Substitutions in a nanobody directed at a Buchnera deaminase

The target was diaminohydroxyphosphoribosylamino-pyrimidine deaminase from Buchnera aphidicola subsp. Schizaphis graminum.

Target sequence: MKDRFYMTRAIKLSKLGEFTTSPNPNVGCVIVQNKKIVGEGWHKKYGENHAEINALNMAGEKAKGSTAYITLEPCNHFGKTPPCCDAIIQSGIKNVIISSLDPNPKVSGKGVLYLRKKGISVKIGLMSKESQKYNKGFFKRMRTGLP

Starting nanobody, numbered sequentially along the chain: QVQLQESGGGLVQAGGSLRLSCAASERLSSLPAMGWFRQGPGKEREFAAAIYLNSGITYYADSVKGRFTISRDNDKNTVYLQMNSLKPDDTAVYYCAATRLYGPNLRNPNNENNYWGQGTQVTVSS

Predicted starting complex, target first:
Amino acid sequence: MKDRFYMTRAIKLSKLGEFTTSPNPNVGCVIVQNKKIVGEGWHKKYGENHAEINALNMAGEKAKGSTAYITLEPCNHFGKTPPCCDAIIQSGIKNVIISSLDPNPKVSGKGVLYLRKKGISVKIGLMSKESQKYNKGFFKRMRTGLP
Amino acid sequence: QVQLQESGGGLVQAGGSLRLSCAASERLSSLPAMGWFRQGPGKEREFAAAIYLNSGITYYADSVKGRFTISRDNDKNTVYLQMNSLKPDDTAVYYCAATRLYGPNLRNPNNENNYWGQGTQVTVSS
Repeated sequence: MKDRFYMTRAIKLSKLGEFTTSPNPNVGCVIVQNKKIVGEGWHKKYGENHAEINALNMAGEKAKGSTAYITLEPCNHFGKTPPCCDAIIQSGIKNVIISSLDPNPKVSGKGVLYLRKKGISVKIGLMSKESQKYNKGFFKRMRTGLP
Repeated sequence: QVQLQESGGGLVQAGGSLRLSCAASERLSSLPAMGWFRQGPGKEREFAAAIYLNSGITYYADSVKGRFTISRDNDKNTVYLQMNSLKPDDTAVYYCAATRLYGPNLRNPNNENNYWGQGTQVTVSS
């Protein structure tokens, strides 16, 4: 089973944004097809593409039928940009493995529900303590409302 | 190397309708997304509508939501913009765009990675 190997890679990628993404969370994403990484990315800087988008853009057509390993639940709400969940759905990804749910109580679990409604297999919890290590401030703010 | 050809522009009275077409030089299934941007007189190019071509998920600028509908015909490799209840403020050159990229690229009028059509003029008279 290679799930921990790929999630470990996604977590390491998330660390690359540790000092450049605030107030956005650090996120890493790895896309795997046939035991090969076909796309990967992290949220490099506040205001730039999310990790999932960067990984999808690297993977291109190879994302179809693949598995995505994502350190934080992808968003599904309308904002200034299309939500990452819509891009995941468009790409034809079959399976999504999420380390941590979004800690924001207003949105937690909504990305998972939306992806599942669209026929995508979603598993949650793999290495969640490890992935949260690089988002301690973000998780504290969302859980408590404090800086 | 996607080539895009717009058609269907013209002069229409306020309250009227037009349907714009954008024919792509390759199958729509090979592209993540297509969309429409517009540039009014003396204004910056702005997003109007987009569609993810596999899933059919659509997006609209607030200024056109409820009046414009984007759709596709895979057999004709064509994306349409149905524009209803047209207003003088809708007067613009309408550009078709396509992208091989996901995310914010769908809505960014300055995205270097978009392929662009030549544009078609829409003029809405009082």

All structures and binding outcomes described here are computed predictions, with no affinity measurements behind them.

The first trial applied N54→G + I57→R + R100→K to the starting nanobody, which served as the reference. In CDR2, N54 had hydrogen-bonded to target Q90 and I57 had rested against target D86, while R100 in CDR3 had no stable contact. The predicted effect was strongly negative. The variant could not be placed on the target with confidence, so no single substitution could be blamed.

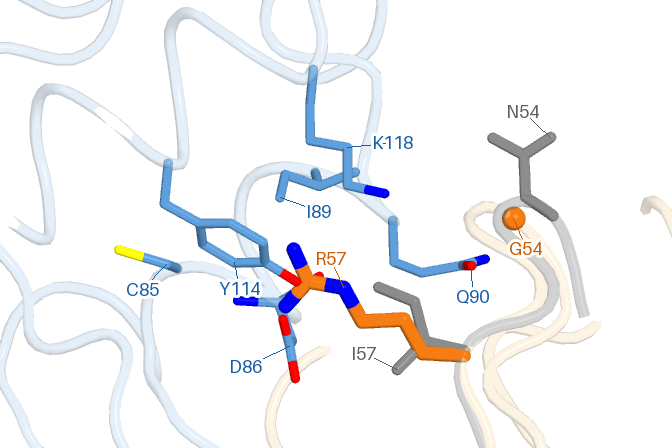
I57→R and N54→G laid onto the reference pose near target D86, I89 and Q90, with old side chains in gray, new ones in orange and target residues in blue. The close-ups each come from a single predicted structure, whose polar contacts are dashed; a bond that most other predictions lack is treated as absent in the text.

The second trial combined S30→A + L53→E, at binder positions that only grazed target E61 and Q90, respectively. This variant was a poorer predicted binder. Both new residues remained marginal, and binder R107 lost its packing against target P82, but these contacts offered no clear explanation.

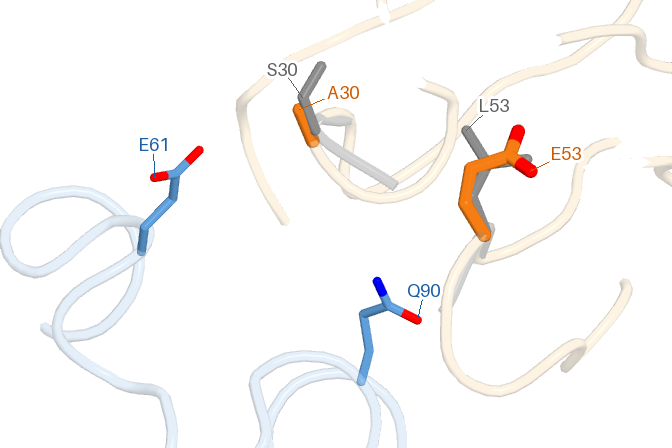
S30→A and L53→E with target E61 and Q90.

In the third trial, P32→Y + N54→F + I57→L replaced two binder residues hydrogen-bonded to target Q90, the first through its backbone, and the isoleucine beside target D86. The variant came out far behind in the prediction. No reliable pose emerged. Two new aromatic rings may have crowded the space around Q90, although that could not be separated from the change at position 57.

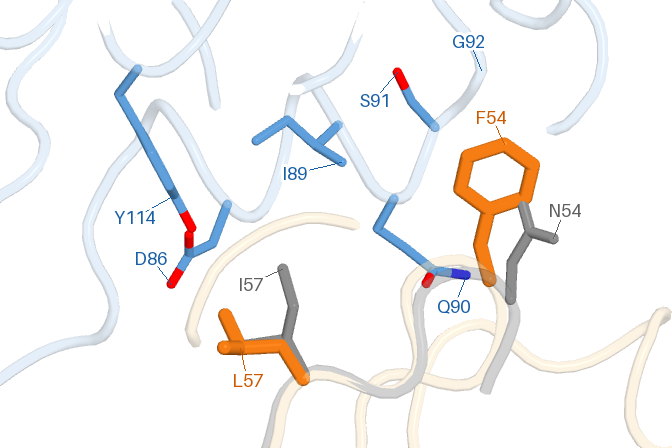
N54→F and I57→L laid onto the reference pose near target D86, I89, Q90 and S91.

The fourth trial, P32→N + I57→Y + L106→I, altered binder residues that had contacted target Q90, D86 and P82, in that order. The set was predicted to diminish binding. The nanobody shifted: Y57 lay against target F78, T81 and P82 and hydrogen-bonded to the G79 backbone, while binder Y52 left D86, A87 and Q90 for the same loop. N32 scarcely reached Q90, and I106 had no lasting contact. The new loop contacts apparently did not compensate for the weakened hold on the helix bearing Q90.

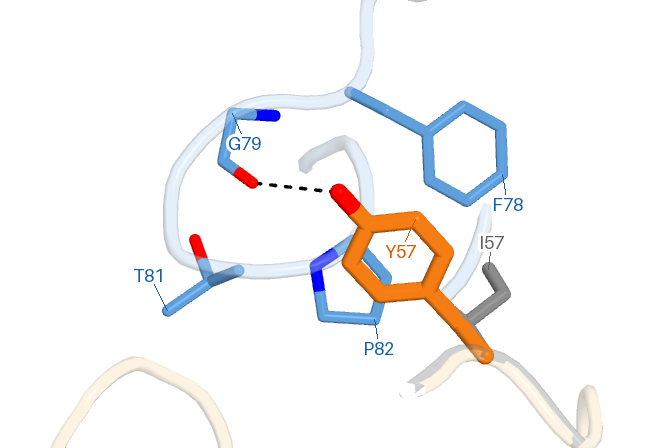
I57→Y with target F78, G79, T81 and P82, the old binder laid onto the new pose.

The fifth trial made the single substitution S55→R. This CDR2 serine had hydrogen-bonded to target Q90 through both its backbone and its side chain. The result was a much poorer predicted binder. The arginine formed a salt bridge with target D86 and hydrogen bonds to target N76 and Y114, but gave up Q90, and binder R107 lost contact with P82. The serine's close polar fit to Q90 seemed to be worth more than these longer-reaching interactions.

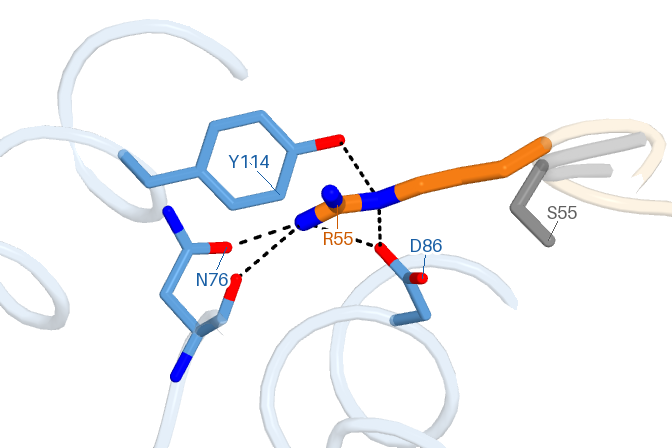
S55→R with target N76, D86 and Y114, the old binder laid onto the new pose.

The sixth trial introduced P32→L + S55→Y + R100→S, changing two partners of target Q90 and an arginine with no consistent contact. Here the predicted effect was markedly negative. L32 leaned on Q90 without the former backbone bond, while Y55 met I89 and Q90 and kept only its backbone bond. Binder Y52, L101 and P104 also lost contacts with target A87, N57 and N49, respectively. Exchanging hydrogen bonds for bulk around Q90 was a plausible cause, though no substitution was isolated.

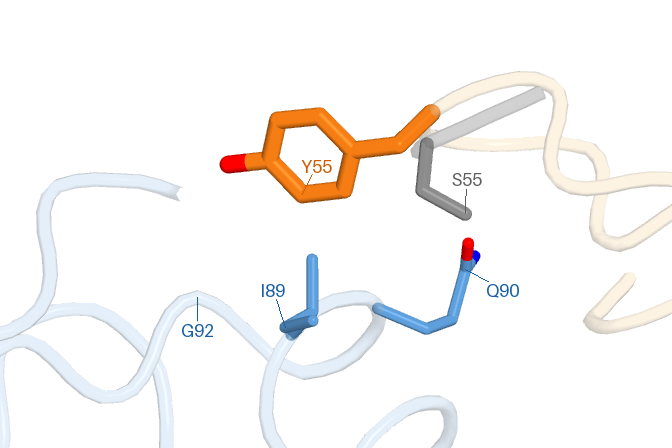
S55→Y with target I89, Q90 and G92.

The seventh trial made Y102→S + G103→A + L106→Y in CDR3. Y102 had lain against target I53, L56, A87, Q90 and S91, with a backbone hydrogen bond to N57. G103 had brushed I53 and P82, and L106 had packed against P82. The variant came out behind in the prediction. S102 retained only the backbone bond, A103 took up I53 and L56 and also bonded to N57, and Y106 reached F78 as well as P82. Binder Y59 and R107 lost contact with P82. The small residues probably could not replace a ring that had bridged two target helices.

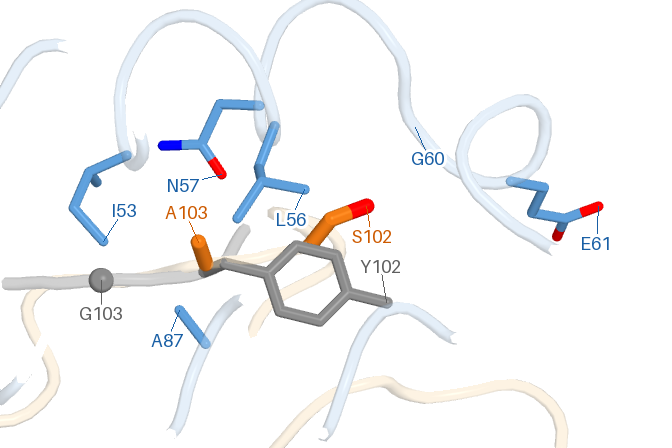
Y102→S and G103→A with target I53, L56, N57 and A87, the old binder laid onto the new pose.

The eighth trial was N54→E + I57→Y + N105→G. The original residues had, in turn, hydrogen-bonded to target Q90, rested on D86 and just reached N57. Together the substitutions were predicted to diminish binding severely. The model yielded no trustworthy pose, leaving the cause unresolved.

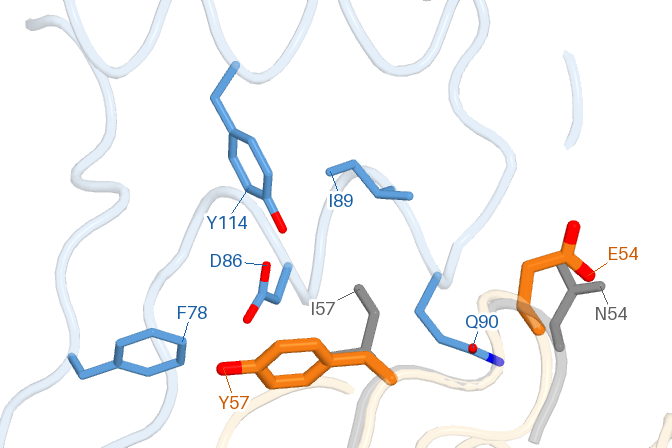
I57→Y and N54→E laid onto the reference pose near target F78, D86, I89 and Q90.

The ninth trial joined N54→G + L106→I + R107→F. Binder N54 had bonded to target Q90, L106 and R107 had both contacted P82, and R107 had also hydrogen-bonded to the K80 backbone. The predicted effect was negative. G54 kept its backbone bond to Q90 but not the bond to that residue's main chain. I106 made no steady contact, and F107 stayed on P82 without bonding to K80. Neither glycine nor phenylalanine has a side-chain hydrogen-bond donor, which may have accounted for the decline.

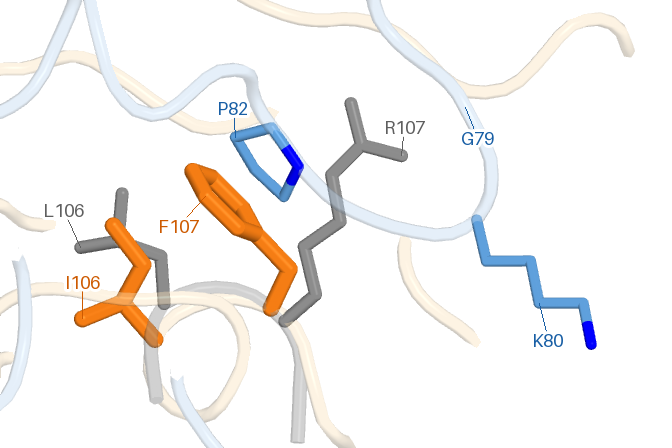
R107→F and L106→I with target G79, K80 and P82.

The tenth trial paired S29→L + N54→R, replacing a CDR1 serine that had no regular contact and the asparagine bonded to target Q90. The variant was a better predicted binder and became the reference. R54 preserved the hydrogen bonds to Q90 and added packing against Q90 and K64, despite sharing the lysine's positive charge. L29 remained out of steady contact. Added surface with intact hydrogen bonds was a likely explanation, though an indirect contribution from L29 could not be excluded.

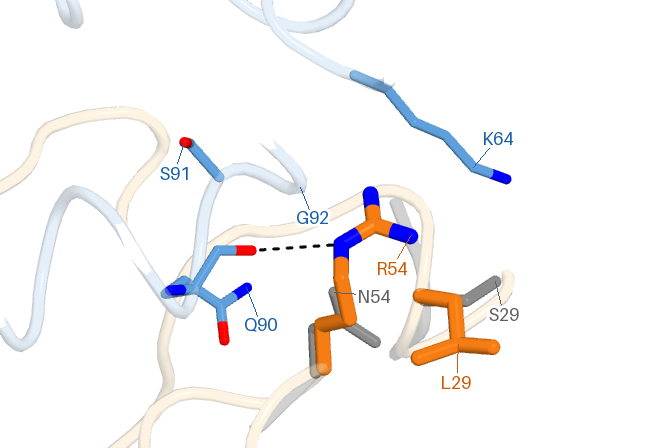
N54→R and S29→L with target K64, Q90, S91 and G92.

The eleventh trial tested S55→G on this reference, at the serine whose backbone and hydroxyl both bonded to target Q90. The variant fell far behind in the prediction. Only the backbone bond survived. Since glycine could not cause crowding, the result pointed to the missing hydroxyl, a loss shared with arginine and, at that short reach, with tyrosine. Extra loop flexibility may also have contributed.

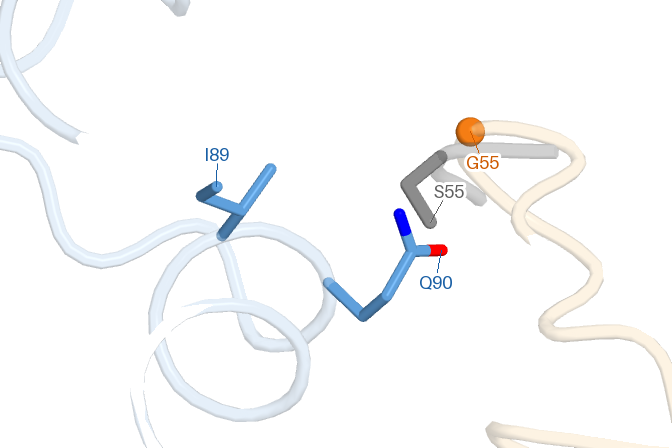
S55→G with target I89 and Q90.

The twelfth trial made P32→V in CDR1, where the proline backbone had hydrogen-bonded to target Q90. This substitution was predicted to boost binding and was carried into the reference. Valine kept the bond, unlike the asparagine and leucine in earlier combinations. Binder S55 and I57 gained packing against target I89, and Y102 against N57. A compact branched residue may have let the neighbouring loops settle closer to the target.

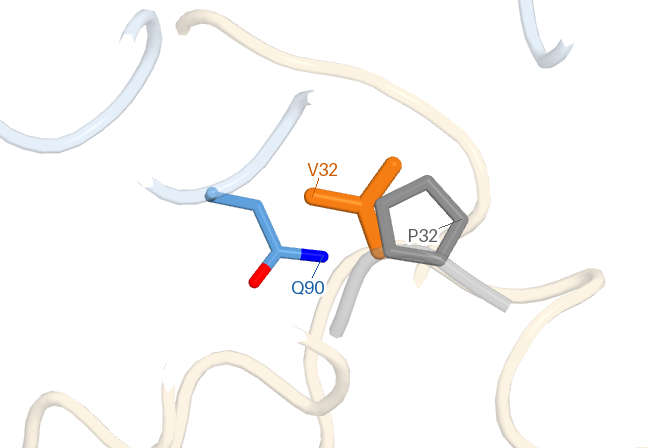
P32→V with target Q90.

The thirteenth trial examined Y59→K. In the reference, this CDR2 tyrosine lay against target F78 and hydrogen-bonded to D86. The lysine variant was a poorer predicted binder. K59 formed a salt bridge with D86, and binder N105 gained a bond to the target K80 backbone, but the F78 contact disappeared. A flexible charged chain seemed an inadequate replacement for a ring that supplied both packing and a hydrogen bond.

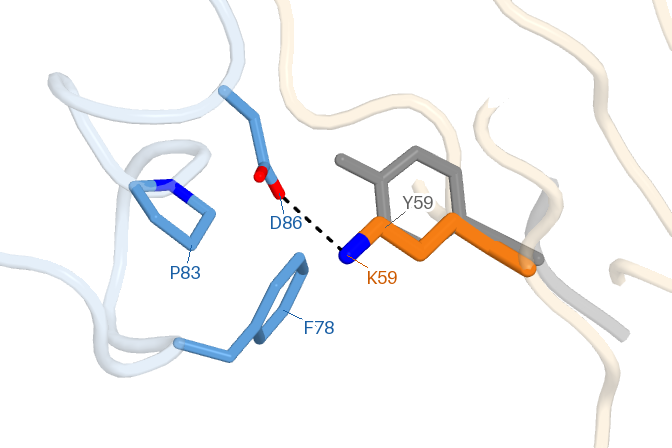
Y59→K with target F78, P83 and D86.

The fourteenth trial, Y59→G + L101→F, changed that same partner of target F78 and D86, together with a CDR3 leucine resting on target N57. The predicted effect was negative. G59 lost steady contact with the target, F101 remained against N57, and binder S55 lost its packing with I89. Removal of the tyrosine ring was the likelier cause, in keeping with the lysine result.

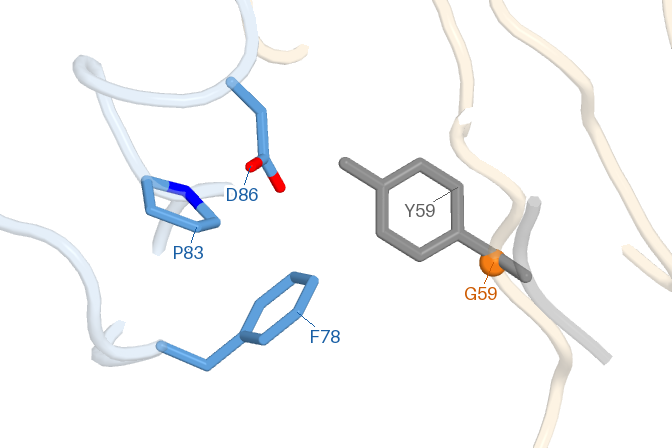
Y59→G with target F78, P83 and D86.

The fifteenth trial brought together P104→V + L106→I + N114→Y in the binder's CDR3. In the reference, P104 and L106 only skimmed target P82, and N114 had no persistent contact. The variant came out ahead in the prediction, and all three substitutions entered the reference. I106 and binder Y52 now packed against P82, V104 lightly touched T81 and P82, and the binder's Y114 still made no steady contact. A closer fit around P82 may have been responsible. However, I106 had lacked such contact in earlier combinations, so any benefit probably depended on its surroundings.

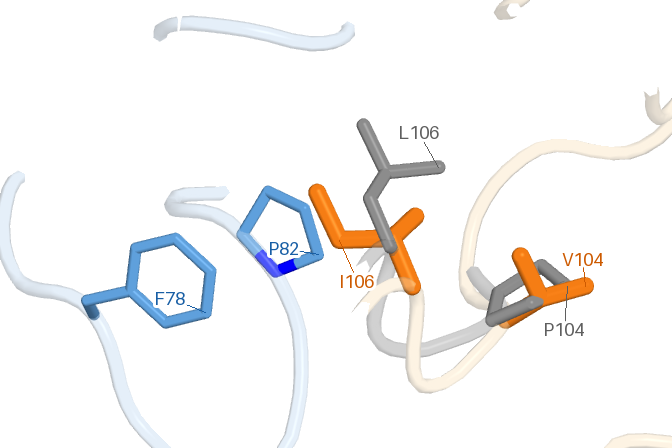
P104→V and L106→I with target F78 and P82.

The sixteenth trial applied Y52→L + S55→A + I57→Y to CDR2. Y52 had covered target P82, D86 and Q90, S55 had contacted I89 and bonded to Q90, and I57 had lain against D86 and I89. The combination was predicted to diminish binding greatly. L52 hardly reached Q90, and A55 lost the side-chain hydrogen bond, whereas Y57 kept the isoleucine's partners. Binder R54 also lost its bond to the Q90 backbone, and Y59 its contact with P82. Losing the ring at 52 and the hydroxyl at 55 offered the most plausible explanation.

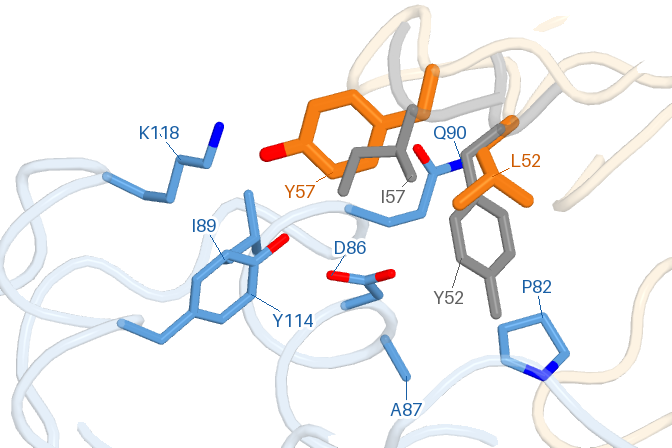
I57→Y and Y52→L with target P82, D86, A87, I89 and Q90.

The seventeenth trial made Y52→F, removing the hydroxyl from the binder ring that spanned target P82, D86 and Q90. Predicted binding was essentially unchanged, and the reference was retained. F52 made the same contacts, suggesting that the ring did the work at this position.

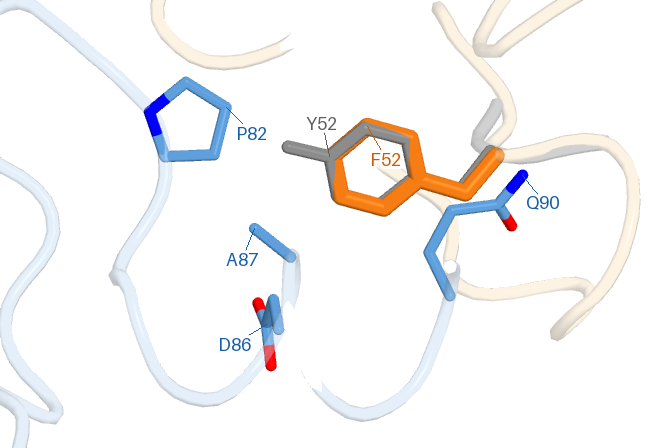
Y52→F with target P82, D86, A87 and Q90.

The best design overall was therefore that of the fifteenth trial, carrying S29→L + P32→V + N54→R + P104→V + L106→I + N114→Y. It was a far better predicted binder than the starting nanobody, with a confidently modelled interface.

Final nanobody: QVQLQESGGGLVQAGGSLRLSCAASERLLSLVAMGWFRQGPGKEREFAAAIYLRSGITYYADSVKGRFTISRDNDKNTVYLQMNSLKPDDTAVYYCAATRLYGVNIRNPNNENYYWGQGTQVTVSS

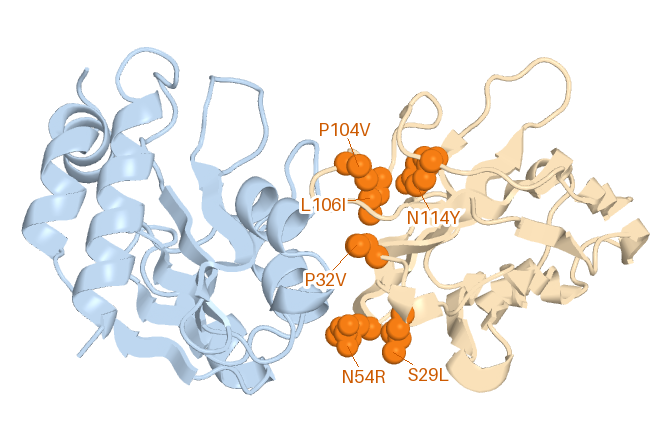
The whole final complex, with the target in pale blue, the binder in pale orange and side chains that differ from the start as orange spheres.

Taken together, the predictions favored a binder organized around target Q90, held by hydrogen bonds from binder positions 32 and 53 to 55. Serine was the clearest requirement, at 55, where every replacement fared much worse. Valine was preferred to proline at 32, and arginine, introduced alongside L29, suited 54 with its combination of reach and hydrogen bonding. Aromatic residues appeared to carry much of the packing: tyrosine or phenylalanine at 52 across target P82, D86 and Q90, tyrosine at 59 against F78 and D86, and tyrosine at 102 between the helices bearing I53 and Q90. Isoleucines at 57 and 106 met target I89 and P82, respectively, while binder R107 bonded to the backbone of the loop around G79 and binder R27 formed a salt bridge with target E61. The predictions disfavored replacing the aromatic rings with small or flexible side chains, giving up hydrogen bonds to Q90, and trading established contacts for a salt bridge to D86. Every replacement of binder I57 also belonged to a poorer predicted binder, although none was tested alone.